# Refining a minibinder against a DUF2218 protein

The target is a DUF2218 domain-containing protein from Alphaproteobacteria.

Target sequence: MPASVARVAMEQPRRYLGQLCRHFAHRLPVTLAETSGSIAFPAGTCALAAEGDVLALRIEAADPAALPGLEDVVARHLLRFAFRDPPEVSWAREAG

Starting binder sequence: SSSTTDDDDDDIDIIKSMLADLKQYGAPDDEYKQLKRLLAKLKKAKKNSSDDDSSDDSDTVDRLFLKIMDIAQDLLEKLMKKR

Folding the sequences together gives this model.
């Protein structure tokens, strides 16, 4: 499955995981636990995990052409939630 | 075109989602209405930024967004922890 991953260093990863998941839950199927979550976009899925001082993001899409749009949607929302202290978001494609 | 760009505005969608959460978790009516008034100001500031080329409007948009997010997120966390 084509995938893209980002490990985002930030002080409050559980806070932002919750904000992302709650936002999208109004429009999309979402699971949300204390330190993990998932968002089911029409074009793919995003798994989220809060691991210490890291927010781990994993996007999977059957069509690799969908990855850039999903990366952009997730990163834009994260950066808006973290406006006062925006983290660096770098996506890396997984070959398998 | 018949499409509207307001439907695709991330800031507006984010704030609407937080307002819905606040209502679900029982936010006091006065605080909820305060946030709705601030959202209206943000929408106006975004429209002025689009129509005018003033850089002050862009800074006003960011300031309003941050103010709304700080108030809404802090309130939501308090409401969720009291459950």
């Amino acid at each position: 499955m084509p995938a893209s991953v980002a490990r985002v260093a930030m002080e409050q990863p559980r806070r932002y995981l919750g904000q992302l998941c709650r936002h999208f839950a109004h429009r999309l199927p979402v699971t949300l636990a204390e330190t993990s979550g998932s968002i089911a976009f029409p074009a793919g899925t995003c798994a989220l995990a809060a691991e210490g001082d890291v927010l781990a993001l994993r996007i999977e899409a059957a069509d690799p052409a969908a990855l850039p749009g999903l990366e952009d949607v997730v990163a834009r929302h994260l950066l808006r939630f973290a406006f006062r202290d925006p983290p660096e978001v770098s996506w890396a494609r997984e070959a398998g | 075109s018949s499409s509207t760009t307001d439907d695709d505005d991330d800031d507006i969608d984010i704030i609407k989602s937080m307002l819905a959460d606040l209502k679900q978790y029982g936010a006091p009516d006065d605080e909820y209405k305060q946030l709705k008034r601030l959202l209206a100001k943000l929408k106006k500031a975004k429209k002025n930024s689009s129509d005018d080329d003033s850089s002050d409007d862009s800074d006003t948009v960011d300031r309003l967004f941050l103010k709304i997010m700080d108030i809404a997120q802090d309130l939501l966390e308090k409401l969720m922890k009291k459950r």

All structures and outcomes here are computed predictions, plausible but untested by experiment.

## S17H

Ser17, in the binder's first helix, lies against the target's His23 and His26 and hydrogen-bonds to both. With histidine in its place, the modelled interaction gets stronger, and this mutant becomes the best design so far. His17 makes the same kinds of contact, so the gain may come from a larger ring filling the site while preserving the hydrogen bonds.

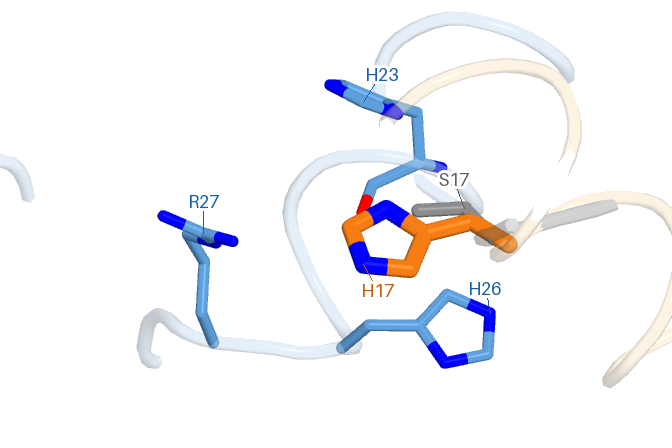
S17H, with the old side chain in gray, the new one in orange, and the target's His23, His26 and Arg27 in blue. These views use one predicted model apiece and draw its polar contacts as dashes; the text follows the consensus of the predictions, so the two can differ.

## Q73R

In the binder's third helix, arginine replaces Gln73, which hydrogen-bonds to the target's Gln19. The calculation shows no real preference, so glutamine stays. Arg73 touches the target's Arg15 and Gln19, but loses the hydrogen bond and brings positive charge near Arg15 and Arg84. These effects may cancel.

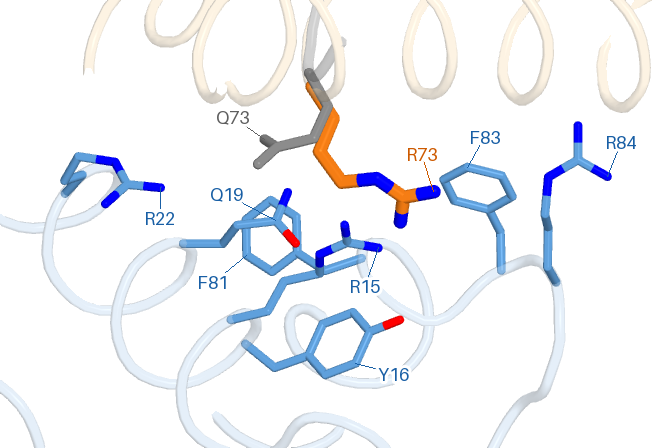
Q73R beside the target's Arg15, Gln19 and Arg84.

## Q73M

The same Gln73, partner of the target's Gln19, now becomes methionine. The modelled interaction is essentially unchanged, and the substitution is set aside. Met73 rests against the target's Arg15, Tyr16 and Gln19, and that broader contact perhaps offsets the missing hydrogen bond.

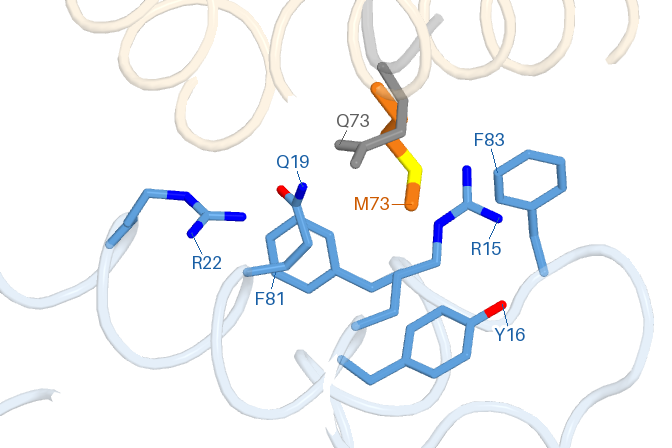
Q73M with the target's Arg15, Tyr16 and Gln19.

## V61G and Q73Y

This mutant puts glycine at binder Val61, which grazes the target's Arg80, and tyrosine at Gln73, opposite the target's Gln19. The calculation strongly disfavors it and finds no reliable binding arrangement. Glycine could loosen the third helix, or tyrosine could crowd the interface, but their effects cannot be separated.

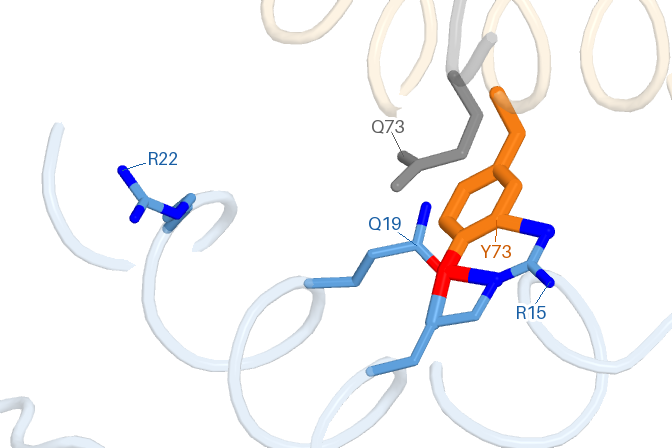
Q73Y near the target's Arg15, Gln19 and Arg22.

## D21F

Asp21, in the binder's first helix, hydrogen-bonds to the target's His26. Phenylalanine here makes the modelled interaction much weaker, leaving the binder's placement uncertain. Its ring cannot supply that hydrogen bond and may be too bulky for this polar spot.

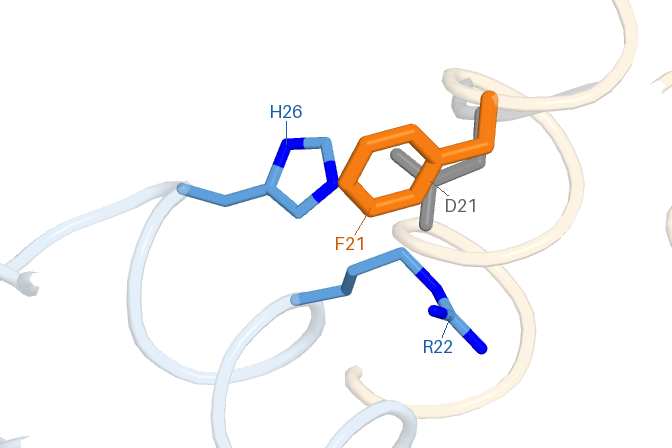
D21F laid onto the earlier design's pose, with the target's Arg22 and His26.

## H17Q

Glutamine replaces the binder's His17, which nestles against the target's His23 and His26 and hydrogen-bonds to them. The mutant is heavily disfavored by the calculation, with no dependable docked structure. Since both serine and histidine support a predicted interface, polarity alone seems insufficient. The geometry of the hydrogen bonds probably matters.

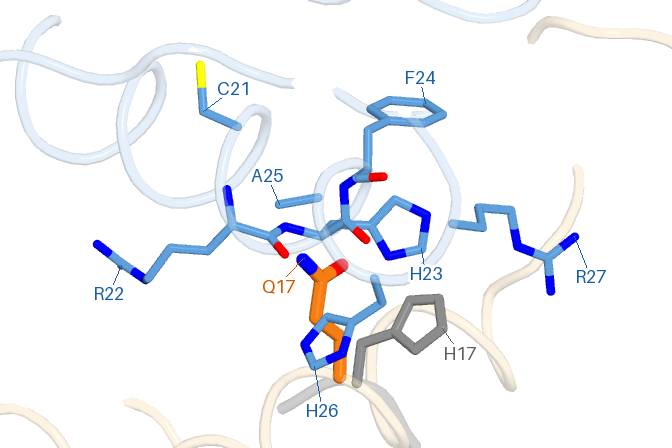
H17Q laid onto the earlier design's pose, near the target's His23 and His26.

## L76K and E77L

In the binder's third helix, Leu76 brushes the target's Arg22, and Glu77 forms a salt bridge with the target's Arg15. Changing them to lysine and leucine weakens the modelled interaction sharply, and no clear complex emerges. Adding a positive charge and removing a negative one probably suits these arginines poorly, though either substitution could dominate.

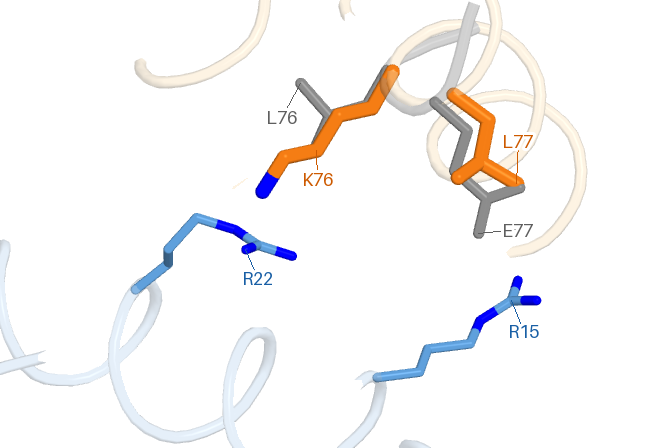
L76K and E77L laid onto the earlier design's pose, with the target's Arg15 and Arg22.

## I14V

Ile14, in the binder's first helix, fits among the target's His23, His77, Arg80 and Phe81. Valine shortens it by one carbon. The modelled interaction gets far weaker, and the binder cannot be placed with confidence. Such sensitivity suggests a hydrophobic anchor that must fill its pocket closely.

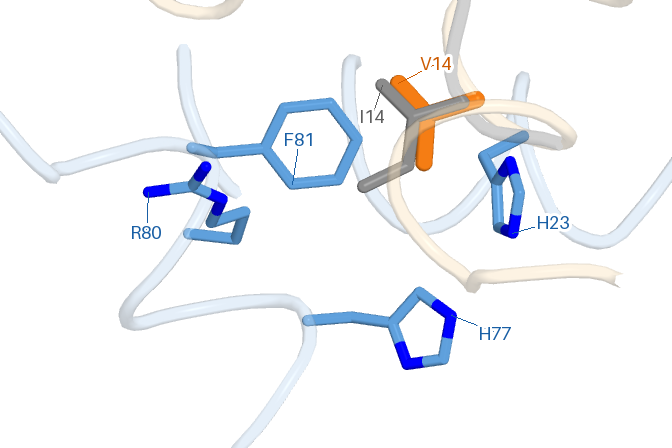
I14V laid onto the earlier design's pose, among the target's His23, His77, Arg80 and Phe81.

## D13Q

Neutral glutamine replaces the neighboring binder residue, Asp13, which forms a salt bridge with the target's Arg27. The calculation disfavors this by a wide margin and yields no trustworthy arrangement. Losing the negative charge opposite Arg27 is the likely cause.

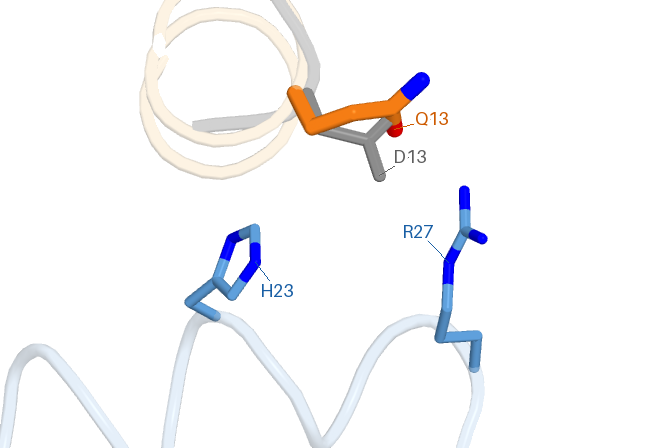
D13Q laid onto the earlier design's pose, with the target's His23 and Arg27.

## M69R

Met69, in the binder's third helix, leans on the target's Phe81. With arginine there, the modelled interaction is much weaker and its geometry unresolved. A charged group is probably a poor replacement in this hydrophobic contact, especially with the target's Arg80 nearby.

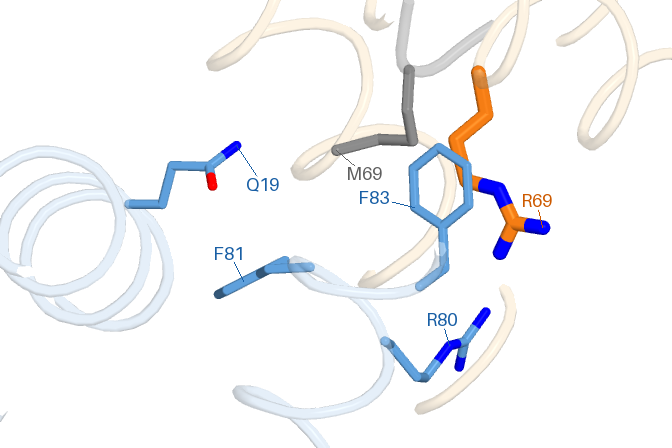
M69R with the target's Arg80, Phe81 and Phe83.

## I14V and L66I

Valine again replaces binder Ile14 in its pocket, while isoleucine replaces Leu66, a third-helix residue touching the target's Phe83 and Arg84. The pair is strongly disfavored by the calculation.

The binder shifts, leaving Val14 touching only the target's His23 and Ile66 against the target's Arg80, Phe81 and Phe83. Binder Asp70 gains a salt bridge to the target's Arg15, but binder His17 loses packing and a hydrogen bond with His23. I14V alone is already very costly, so it could account for this result.

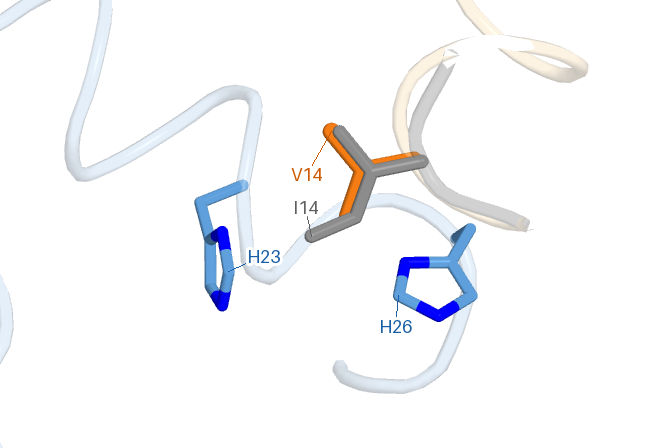
I14V with the old binder laid onto the new pose, beside the target's His23 and His26.

## D13K and V61N

Binder Asp13, paired with the target's Arg27, becomes lysine, and Val61, at the edge of the target's Arg80, becomes asparagine. The modelled interaction weakens greatly, with no convincing fit. Repulsion between lysine and Arg27 would agree with the D13Q result, although asparagine, a poor helix former, may contribute.

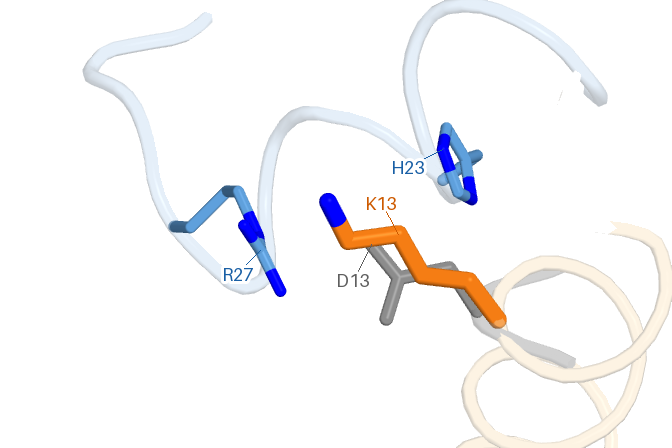
D13K laid onto the earlier design's pose, with the target's His23 and Arg27.

## I14D and L66Q

Aspartate replaces binder Ile14, in the pocket by the target's Phe81, and glutamine replaces Leu66, beside the target's Phe83 and Arg84. The calculation heavily disfavors the mutant and cannot settle on a complex. Burying a charge at position 14 is probably costly, and glutamine's share is unknown.

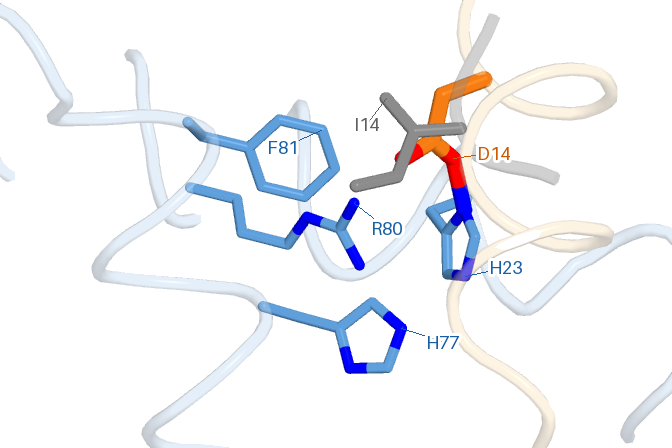
I14D among the target's His23, His77, Arg80 and Phe81.

## M18L

Met18, in the binder's first helix, has no consistent contact with the target. Substituting leucine strengthens the modelled interaction, and M18L joins S17H in the best design so far. Leu18 makes no lasting contact either, but elsewhere binder Asp74 gains a salt bridge with the target's Arg15. Leucine might adjust how the binder's helices sit together, though the contacts do not establish a cause.

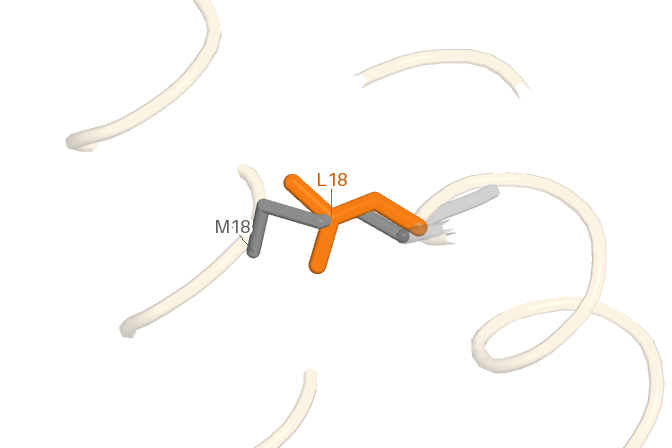
M18L, with no target residue close enough to be drawn.

## D10G and I14L

Glycine replaces binder Asp10, which forms a salt bridge with the target's Arg76, and leucine replaces Ile14 in the nearby pocket. The result is a far weaker modelled interaction with no well-defined placement. The lost charge, a more flexible first helix or leucine's different branching could each be responsible.

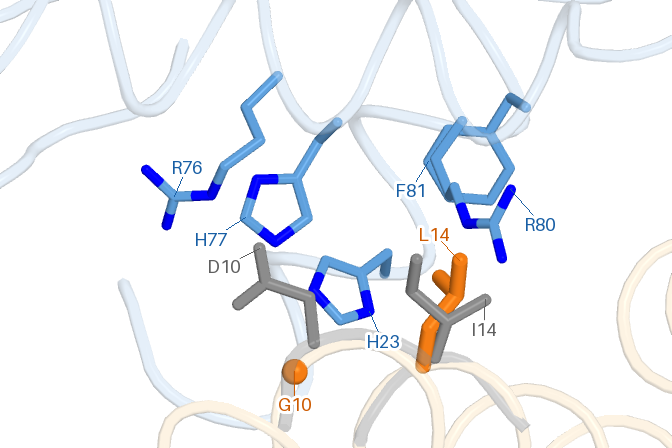
D10G and I14L laid onto the earlier design's pose, with the target's His23, Arg76 and Phe81.

## D13E and L66A

In the best design so far, Asp13 only skims the target's His23 and Arg27, while Leu66 contacts the target's Phe83 and Arg84. They become glutamate and alanine. The calculation favors this mutant, and both substitutions are kept.

Glu13 forms a salt bridge with Arg27, plausibly through its longer reach. Ala66 still touches Phe83 but no longer Arg84, and binder Met69 now meets Phe83 too, perhaps using the freed space. Neither substitution is tested alone, so the credit belongs to the pair.

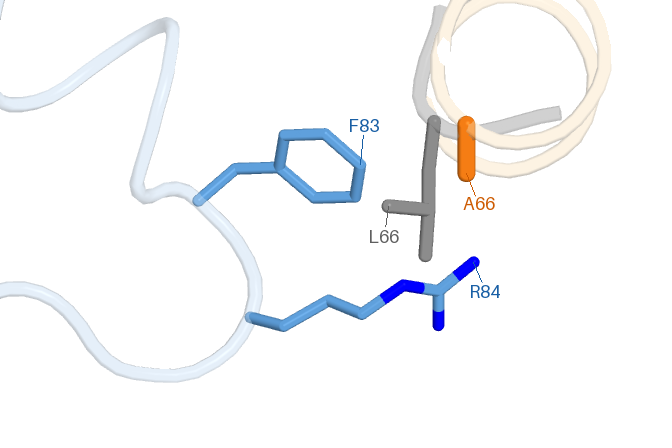
L66A beside the target's Phe83 and Arg84.

## S17H, M18L, D13E and L66A together

The best design overall carries these four substitutions. Its modelled interaction is much stronger than the starting design's, and its interface is predicted with confidence.

Final binder sequence: SSSTTDDDDDDIEIIKHLLADLKQYGAPDDEYKQLKRLLAKLKKAKKNSSDDDSSDDSDTVDRLFAKIMDIAQDLLEKLMKKR

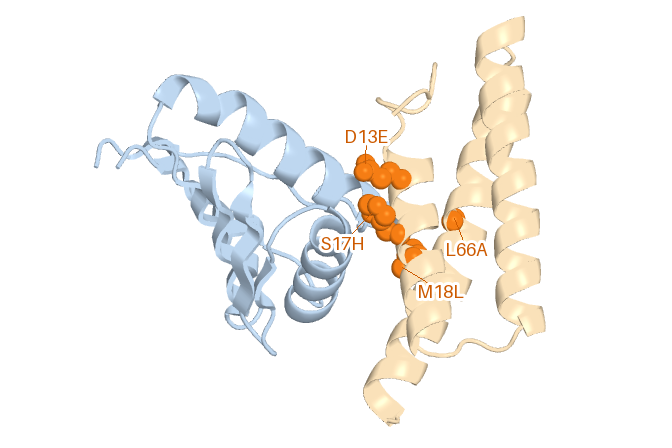
The whole final complex, with the target in pale blue, the binder in pale orange and side chains that differ from the start as orange spheres.

## What this target wants from a binder

The predictions favor acidic side chains facing the target's many arginines. Binder Asp10 pairs with Arg76, Asp11 and Asp62 with Arg80, Glu13 with Arg27, Asp70 with Arg84, and Asp74 and Glu77 with Arg15. The clearest evidence that charge matters comes from position 13.

Among these charges, they favor closely fitted hydrophobic contacts: binder Ile14 against the target's His23, Arg80 and Phe81, and binder Phe65, Ala66 and Met69 around the target's Phe81 and Phe83. The target's His23 and His26 are best served, among the residues tried, by hydrogen bonds from binder His17 and Asp21. Leucine is preferred to methionine at binder position 18, while position 73 accepts glutamine, arginine or methionine.

The predictions argue against shortening Ile14, neutralizing position 13, or placing glutamine at 17, phenylalanine at 21 or arginine at 69. Glycine within the helices also looks risky, although it appears only alongside other substitutions.